# Reading an antibody interface on an archaeal major sperm protein

The target is the major sperm protein from Candidatus Lokiarchaeota archaeon (the sequence may be one domain of it).

Target sequence: MRTLEKKELIIFLEMPEKYKLPEDIEVEDEEVLFRVLNKSVKNWATMLRIRIAGSMGIRIPPESKEFQIRKLLPGQDYEDKIQFTIEKKGDMWLLLTYNYNVGNKTRNFHDKLEFTVK

Starting antibody, heavy chain (HC) and light chain (LC), each numbered sequentially from its first residue: VH: EVQLVESGGDLVKPGGSLKLSCAASGFKFSWTSMSWVRQTPDKRLEWVATIIPGPNVSYYPDTVKGRFTISRDNAKNTLYLQMSSLKSEDTAMYYCTRRLRLTGSGRYVFDYWGQGTSVTVSS VL: NIMMTQSPSSLAVSAGEKVTMNCKSSQSILYENYNKNALAWYQQKPGQSPKLLIYWASTRESGVPDRFTGSGSGTDFTLTISSVQTEDLAVYYCHQNLSYASHTFGGGTKLEIK

A model of the two together, with the target as the first chain:
Amino acid sequence: MRTLEKKELIIFLEMPEKYKLPEDIEVEDEEVLFRVLNKSVKNWATMLRIRIAGSMGIRIPPESKEFQIRKLLPGQDYEDKIQFTIEKKGDMWLLLTYNYNVGNKTRNFHDKLEFTVK
Amino acid sequence: EVQLVESGGDLVKPGGSLKLSCAASGFKFSWTSMSWVRQTPDKRLEWVATIIPGPNVSYYPDTVKGRFTISRDNAKNTLYLQMSSLKSEDTAMYYCTRRLRLTGSGRYVFDYWGQGTSVTVSS
Amino acid sequence: NIMMTQSPSSLAVSAGEKVTMNCKSSQSILYENYNKNALAWYQQKPGQSPKLLIYWASTRESGVPDRFTGSGSGTDFTLTISSVQTEDLAVYYCHQNLSYASHTFGGGTKLEIK
Repeated sequence: MRTLEKKELIIFLEMPEKYKLPEDIEVEDEEVLFRVLNKSVKNWATMLRIRIAGSMGIRIPPESKEFQIRKLLPGQDYEDKIQFTIEKKGDMWLLLTYNYNVGNKTRNFHDKLEFTVK
Repeated sequence: EVQLVESGGDLVKPGGSLKLSCAASGFKFSWTSMSWVRQTPDKRLEWVATIIPGPNVSYYPDTVKGRFTISRDNAKNTLYLQMSSLKSEDTAMYYCTRRLRLTGSGRYVFDYWGQGTSVTVSS
Repeated sequence: NIMMTQSPSSLAVSAGEKVTMNCKSSQSILYENYNKNALAWYQQKPGQSPKLLIYWASTRESGVPDRFTGSGSGTDFTLTISSVQTEDLAVYYCHQNLSYASHTFGGGTKLEIK
């Protein structure tokens, strides 16, 4: 379980730090459950966009490149799955970019999730 | 199998303090949101506190905000409720509960309840 | 604050009869991202802790008999027991659970078996 904390948001990801491909497999499809929580006590998070990009050797299908969540009330979360394909061994990463509104403010954050494929 | 076992309930005087404990087993406690819910003598149920895993964000209703503190010890798989400035209306059976962890985000239901521990606030 | 009102406060029926009990919220409890109402029903038998029966207004928890049906929308919700069994003697509570920080229970409906 990885946890990424920003001002109003917490993102939980069920993602290992290491993957192992079977000897005879060149390509492996993976799925990461994630949950984004608006941890604030008063503020709505609106127009939340979470964009996903992968390093070389990681392919992101269209349905996992962006998640749009119109609104999270205080203490609400949203759950979905990031799908991706591992196409080679080595050190890899996913880049998550978050954009959302809180009141009249716009928030922009990013996190790099590093992992190893052996 | 899931188990939640509350302890620490007692008879206390108004203005007193008490710390409740809930021993948890049979699930990934450190990944699970936990709550306290109380049942007053008239059998009404009232949510008391919730704690979220990770940074330990917590939520309270106005009736207990500032007087009660929910906390957790992930190494001991134990949930706590520190109660202070106790009033007669805090008299209740206190249940330890967990959020339904299964699929379907947005489900903030209490899918498992402990047996409860009794708190009486009386002169 | 979202108020939850249950009716009736109590009722008594014979085994095999159909029972309907009601729960009303003071405002919408729709979780918009999933287009589902954040309403749960619990059963509390004498001397026991509450047990989850229904969530999302109409979805039965695993192991709950088919005779229990949750329904409703907007602010008006019902729990129906199609053929009451003697073991259904309990107090039934509805619960709005719109977020980690938004929880209100109804006052309960006590079901007695004649």

Every structure and every effect described here is computed, from models and interface scores; none is measured by experiment, and whether any design really binds is unknown.

## CDR-H2, CDR-H3 and the tip of CDR-L3

Problem: Trial 1 combines HC Y59W in CDR-H2 with LC N97Y + L98F in CDR-L3. The side chain of HC-Tyr59 hydrogen-bonds to the backbone of the target's Lys39 and packs on its Val41 and Gly75. LC-Asn97 has no steady contact. LC-Leu98 packs on the target's Leu73, and its backbone hydrogen-bonds to Gln76. Do these substitutions sacrifice predicted binding strength?

Solution: Yes, a large amount of it is predicted to be lost, and the starting design stands. The model gives no reliable placement for the three new side chains, so there are no contacts from which to explain the result. All three are larger or bulkier than what they replace, but the trial cannot say which one is at fault.

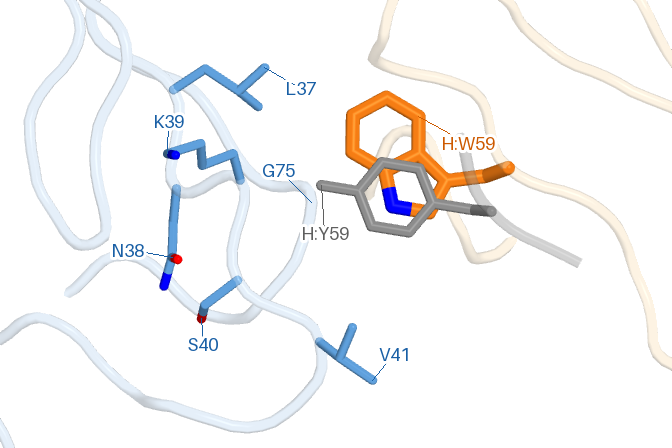
HC Y59W near the target's Leu37, Lys39, Val41 and Gly75, with the old side chain in gray, the new one in orange and the target's residues in blue. Dashes in these pictures mark polar contacts in a single prediction; the discussion ignores those that don't recur across predictions.

Problem: Trial 2 combines HC S33D + Y108H with LC E32D + L98F. HC-Ser33, in CDR-H1, has no steady contact. HC-Tyr108, in CDR-H3, packs on the target's Asp77 and hydrogen-bonds to both its side chain and its backbone. LC-Glu32, in CDR-L1, forms a salt bridge with Lys71, and LC-Leu98 is as before. Would you be so kind as to tell me whether this variant is predicted to bind more tightly or more loosely than the best design so far?

Solution: More tightly, by prediction, and all four substitutions are carried forward. HC-Asp33 now forms a salt bridge with the target's Arg35, a pairing of opposite charges that probably helps. HC-His108 keeps one hydrogen bond to Asp77, LC-Asp32 keeps the salt bridge with Lys71 and also packs on it, and LC-Phe98 keeps both contacts of the leucine. The credit belongs to the group.

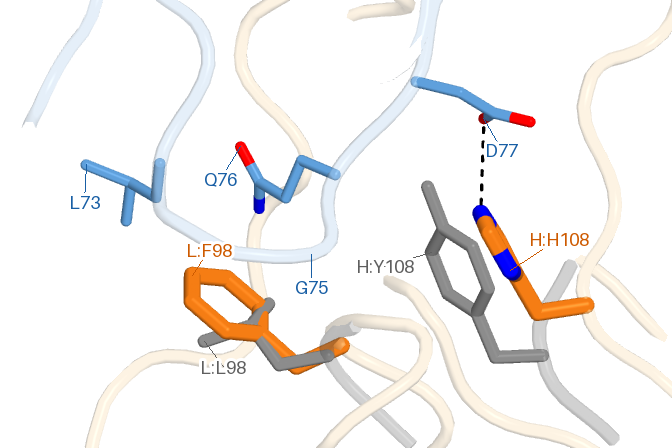
HC Y108H and LC L98F beside the target's Leu73, Gly75, Gln76 and Asp77.

Problem: Trial 3 joins HC G104V in CDR-H3 to LC S99R in CDR-L3. HC-Gly104 only grazes the target's Glu79, while LC-Ser99 packs on Gly75 and Gln76. Does the variant weaken or strengthen the predicted association with the target?

Solution: It weakens it, according to the prediction, and neither substitution is kept. Both new side chains do find contacts: HC-Val104 on Asp80 and Lys81, LC-Arg99 on Leu73, Gly75 and Gln76. Elsewhere, though, HC-Ile52 loses Leu37, HC-Pro55 loses Glu5, and HC-Arg99 loses its salt bridge with Asp77. The added bulk may disturb the fit of its neighbors.

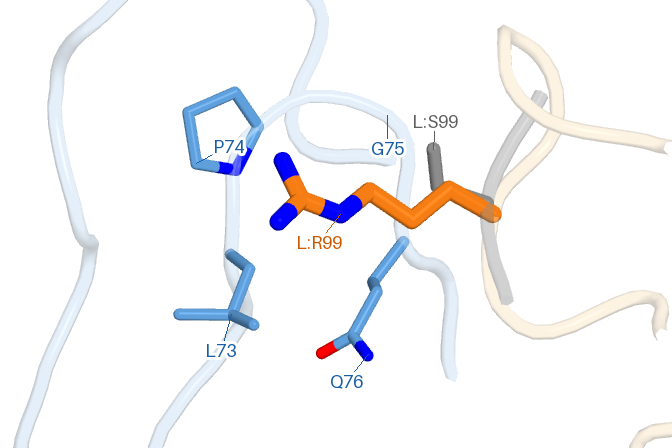
LC S99R beside the target's Leu73, Pro74, Gly75 and Gln76.

## The light chain along Pro74, Gln76 and Asp77

Problem: Trial 4 makes a single substitution, LC Y31H in CDR-L1. LC-Tyr31 packs on the target's Gln76, and its side chain hydrogen-bonds to both the backbone and the side chain of Asp77. Does Y31H leave the predicted affinity intact?

Solution: Yes, the predicted affinity is about the same, and the best design so far keeps its tyrosine. LC-His31 still packs on Gln76 and still bonds to the backbone of Asp77, losing only the bond to that residue's side chain. Histidine is also aromatic and polar, which may be why it can stand in.

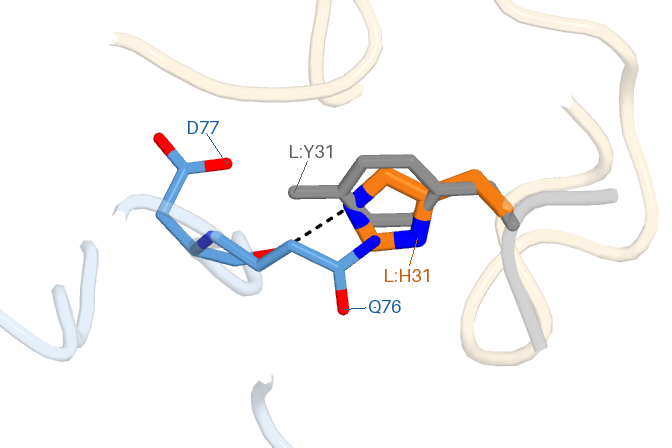
LC Y31H beside the target's Gln76 and Asp77.

Problem: Trial 5 is LC A101V, in CDR-L3, where LC-Ala101 has no steady contact with the target. Does it sacrifice predicted binding strength?

Solution: No, predicted strength improves, and Val101 is carried forward. It packs on the target's Pro74, probably because the larger hydrophobic side chain reaches a surface that alanine does not. LC-Tyr100 loses a hydrogen bond to Asp77 in the new model, while HC-Tyr59 regains its bond to the backbone of Lys39, which had been missing since trial 2.

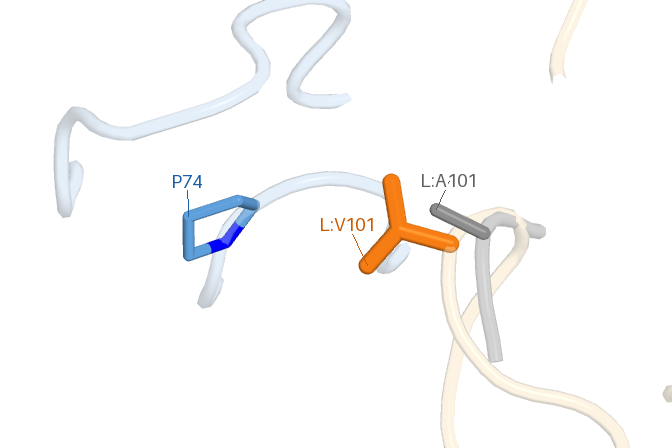
LC A101V beside the target's Pro74.

## The heavy chain over Arg35, Leu37 and Glu79

Problem: Trial 6 combines HC D33S + I52V + T103S with LC D32E. HC-Asp33 holds its salt bridge with the target's Arg35, HC-Ile52 packs on Phe12 and Leu37, HC-Thr103 lightly brushes Leu33, Glu79 and Lys81, and LC-Asp32 packs on and pairs with Lys71. Would you kindly say whether this variant is predicted to bind more tightly or more loosely than the best design so far?

Solution: More loosely, unfortunately, in the prediction, so none of the four is kept. HC-Ser33 has no steady contact, HC-Val52 keeps both of isoleucine's, and LC-Glu32 keeps its salt bridge. The clearest loss is the charge pairing with Arg35, a plausible cause, though four changes came together.

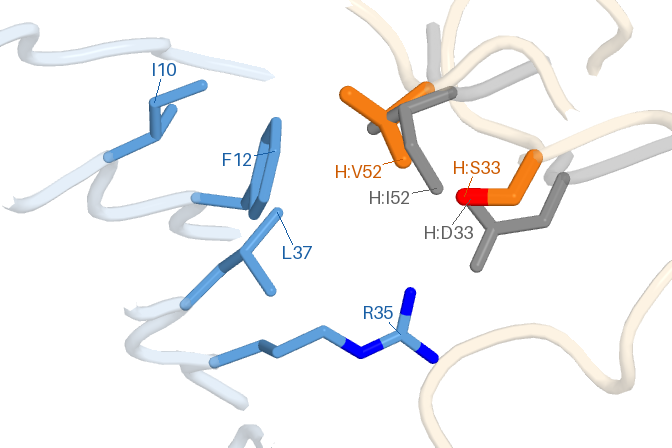
HC I52V and D33S near the target's Ile10, Phe12, Arg35 and Leu37.

Problem: Trial 7 combines HC S30G + W31F in CDR-H1 with HC L102V + S105T in CDR-H3. HC-Trp31 packs on the target's Met1 and Glu14. HC-Ser30 makes only slight contact with Met1, as do HC-Leu102 and HC-Ser105 with Glu79. Does the variant weaken or strengthen the predicted association?

Solution: It does neither to any clear degree, by prediction, and the best design so far is unchanged. HC-Phe31 still packs on Met1 but no longer on Glu14, HC-Gly30 touches nothing steadily, and the two CDR-H3 contacts stay slight. Most of these side chains contribute little either way, which may explain the small effect.

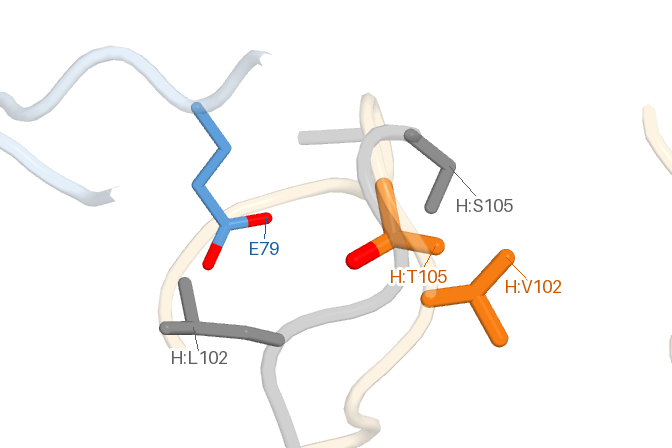
HC L102V and S105T near the target's Glu79, with the old binder laid onto the new pose.

Problem: Trial 8 combines HC G106R with LC Y31G + S99I. HC-Gly106 has no steady contact. LC-Tyr31 packs on the target's Gln76 and bonds to the backbone of Asp77, and LC-Ser99 packs on Gly75. Does the variant leave predicted affinity intact?

Solution: No, predicted affinity drops, and the substitutions are set aside. LC-Gly31 loses every steady contact, as expected when an aromatic side chain is removed. HC-Arg106 gains none, while LC-Ile99 packs on Leu73 and Gly75. HC-Arg99 also loses its salt bridge with Asp77. The three substitutions cannot be separated.

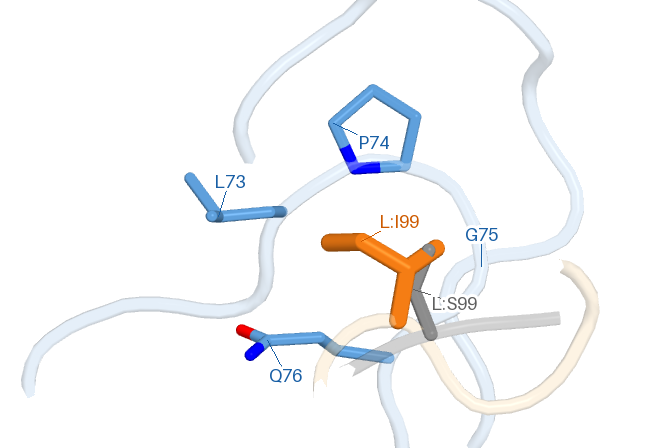
LC S99I beside the target's Leu73, Pro74, Gly75 and Gln76.

Problem: Trial 9 pairs two CDR-H2 substitutions, HC I52T + Y59W. HC-Ile52 packs on the target's Phe12 and Leu37, and the side chain of HC-Tyr59 bonds to the backbone of Lys39. Do they sacrifice predicted binding strength?

Solution: No, predicted strength improves, and both are carried forward. HC-Trp59 gives up the hydrogen bond but packs on Leu37 and Lys39, and its large aromatic surface probably helps. HC-Thr52 keeps Phe12 and loses Leu37. Nearby, the backbone of HC-Gly54 gains a hydrogen bond to Thr3. The gain belongs to the pair.

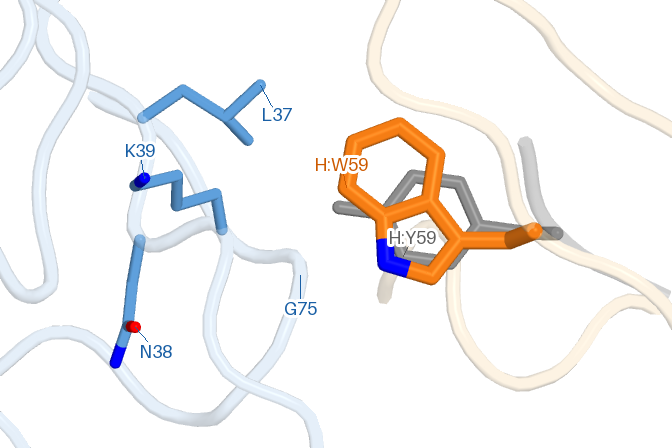
HC Y59W near the target's Leu37, Asn38, Lys39 and Gly75.

Problem: Trial 10 is HC D33S + W59Y, which restores the starting residue at both positions. HC-Asp33 forms its salt bridge with the target's Arg35, and HC-Trp59 packs on Leu37 and Lys39. Would you be so kind as to tell me whether the variant is predicted to bind more tightly or more loosely than the best design so far?

Solution: Far more loosely, by prediction, so Asp33 and Trp59 stay. HC-Ser33 and HC-Tyr59 keep only faint contact with the same region, and HC-Val57 no longer packs on Ile10 or Lys39. Losing a charge pair and a broad aromatic contact together probably accounts for much of the drop, but their shares are unknown.

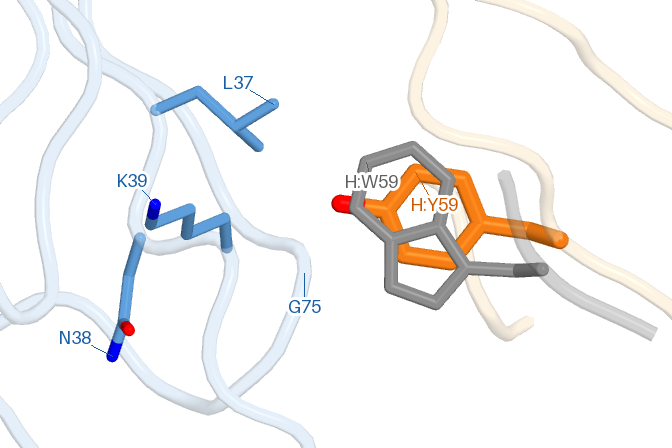
HC W59Y near the target's Leu37, Asn38, Lys39 and Gly75.

## CDR-L1 against Lys71, Tyr78 and Glu79

Problem: Trial 11 combines LC N33F + Y34M in CDR-L1 with LC Y100D in CDR-L3. LC-Asn33 bonds to the backbone of the target's Lys71 and packs on Tyr78. LC-Tyr34 packs on Tyr78 and bonds to the backbone of Glu79. LC-Tyr100 hydrogen-bonds to Arg35, packs on Leu37 and Gly75, and shares a backbone-to-backbone hydrogen bond with Gly75. Does the variant weaken or strengthen the predicted association?

Solution: It weakens it, in the prediction, and nothing is carried forward. LC-Phe33 packs on Ile69, Leu72 and Tyr78, and LC-Asp100 gains a salt bridge with Arg35 but loses Leu37. LC-Met34 has no steady contact, so the loss of tyrosine's packing and hydrogen bond is a likely contributor.

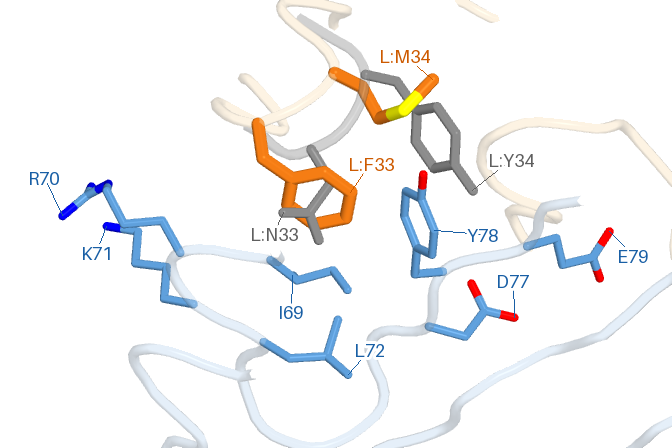
LC N33F and Y34M near the target's Ile69, Lys71, Leu72, Tyr78 and Glu79.

Problem: Trial 12 takes LC N33V alone. LC-Asn33 has the contacts just described, with Lys71 and Tyr78. Does N33V leave the predicted affinity intact?

Solution: Yes, it is about the same by prediction, and asparagine remains in the best design so far. LC-Val33 loses the hydrogen bond to the backbone of Lys71 but still packs on Tyr78. That retained packing may offset the lost polar contact.

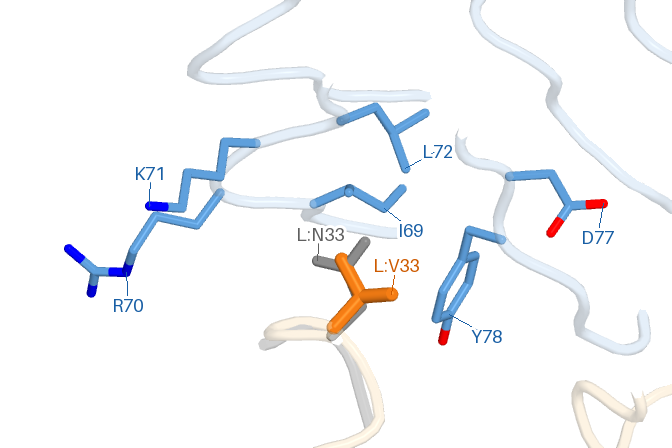
LC N33V near the target's Lys71, Leu72 and Tyr78.

Problem: Trial 13 takes LC Y34F alone, removing only the hydroxyl of LC-Tyr34, which packs on the target's Tyr78 and bonds to the backbone of Glu79. Does it sacrifice predicted binding strength?

Solution: Yes, some predicted strength is sacrificed, and tyrosine stays. LC-Phe34 still packs on Tyr78 but cannot make the hydrogen bond to Glu79, the probable reason for the drop. LC-Tyr31 also loses its bond to the side chain of Asp77.

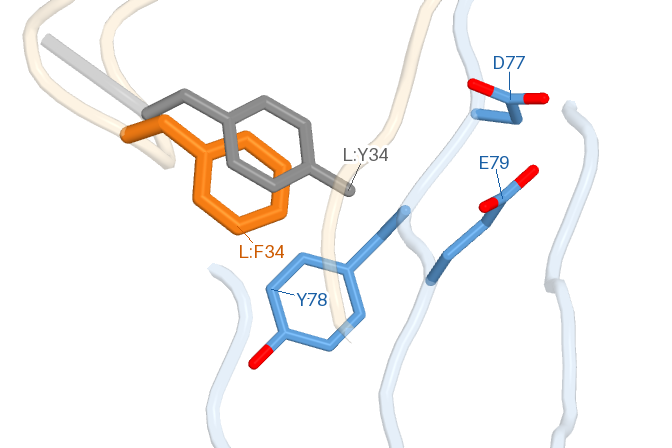
LC Y34F near the target's Asp77, Tyr78 and Glu79.

## CDR-H3 between Arg35, Asp77 and Glu79

Problem: Trial 14 combines HC S58T in CDR-H2 with HC R99F + S105G in CDR-H3. HC-Arg99 forms salt bridges with the target's Asp77 and Glu79 but lies close to Arg35, which carries the same charge. HC-Ser58 and HC-Ser105 have no steady contact. Would you kindly say whether the variant is predicted to bind more tightly or more loosely than the best design so far?

Solution: More tightly, by prediction, and all three are carried forward. HC-Phe99 and HC-Thr58 have no steady contact, and HC-Gly105 only brushes Glu79. LC-Tyr34 now also packs on and hydrogen-bonds to Asp77, and LC-Asn33 moves its bond to that residue's backbone. Relief of the repulsion with Arg35 may contribute, but salt bridges are lost too, and the contacts do not settle the cause.

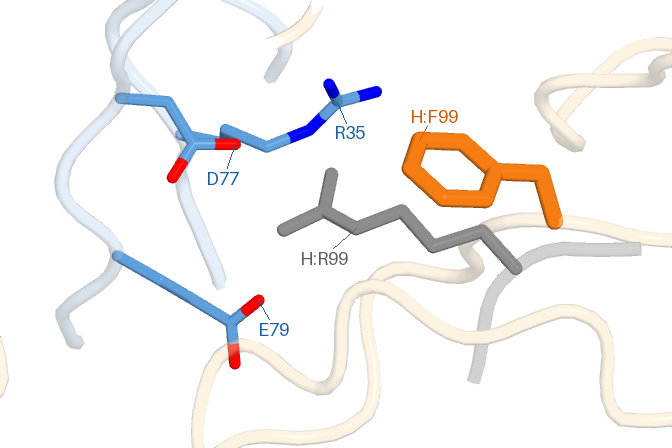
HC R99F near the target's Arg35, Asp77 and Glu79.

The design from trial 14 is the overall best, and it is predicted to bind far better than the starting one.

Final antibody, HC and LC: VH: EVQLVESGGDLVKPGGSLKLSCAASGFKFSWTDMSWVRQTPDKRLEWVATITPGPNVTWYPDTVKGRFTISRDNAKNTLYLQMSSLKSEDTAMYYCTRFLRLTGGGRHVFDYWGQGTSVTVSS VL: NIMMTQSPSSLAVSAGEKVTMNCKSSQSILYDNYNKNALAWYQQKPGQSPKLLIYWASTRESGVPDRFTGSGSGTDFTLTISSVQTEDLAVYYCHQNFSYVSHTFGGGTKLEIK

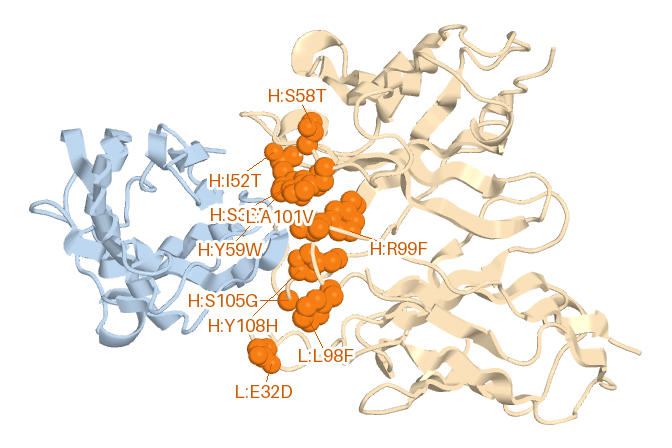
The whole final complex, with the target in pale blue, the binder in pale orange and the side chains that differ from the start as orange spheres.

## What this target wants from a binder

The clearest lessons come from single substitutions. The predictions favor tyrosine at LC 34, where both the ring and the hydroxyl matter: phenylalanine alone costs predicted strength. They favor valine over alanine at LC 101, against the target's Pro74. LC 33 is more forgiving, since valine does about as well as asparagine. LC 31 accepts histidine in place of tyrosine, while glycine appears only in a weaker group.

Other lessons come from grouped substitutions and are less certain. An acid at HC 33 suits the target's Arg35, and both groups that remove it are predicted to be weaker. Tryptophan at HC 59 suits Leu37 and Lys39 in the later designs, although it also appears in the failed first group. At LC 32, either acid can pair with Lys71. LC-Tyr100 is best kept for its contacts with Arg35, Leu37 and Gly75.

As for what to avoid, the predictions advise against bulk at LC 99, where arginine and isoleucine both appear in weaker groups, and give no support for filling the glycines at HC 104 and HC 106. A positive charge at HC 99, close to Arg35, also seems dispensable, salt bridges notwithstanding.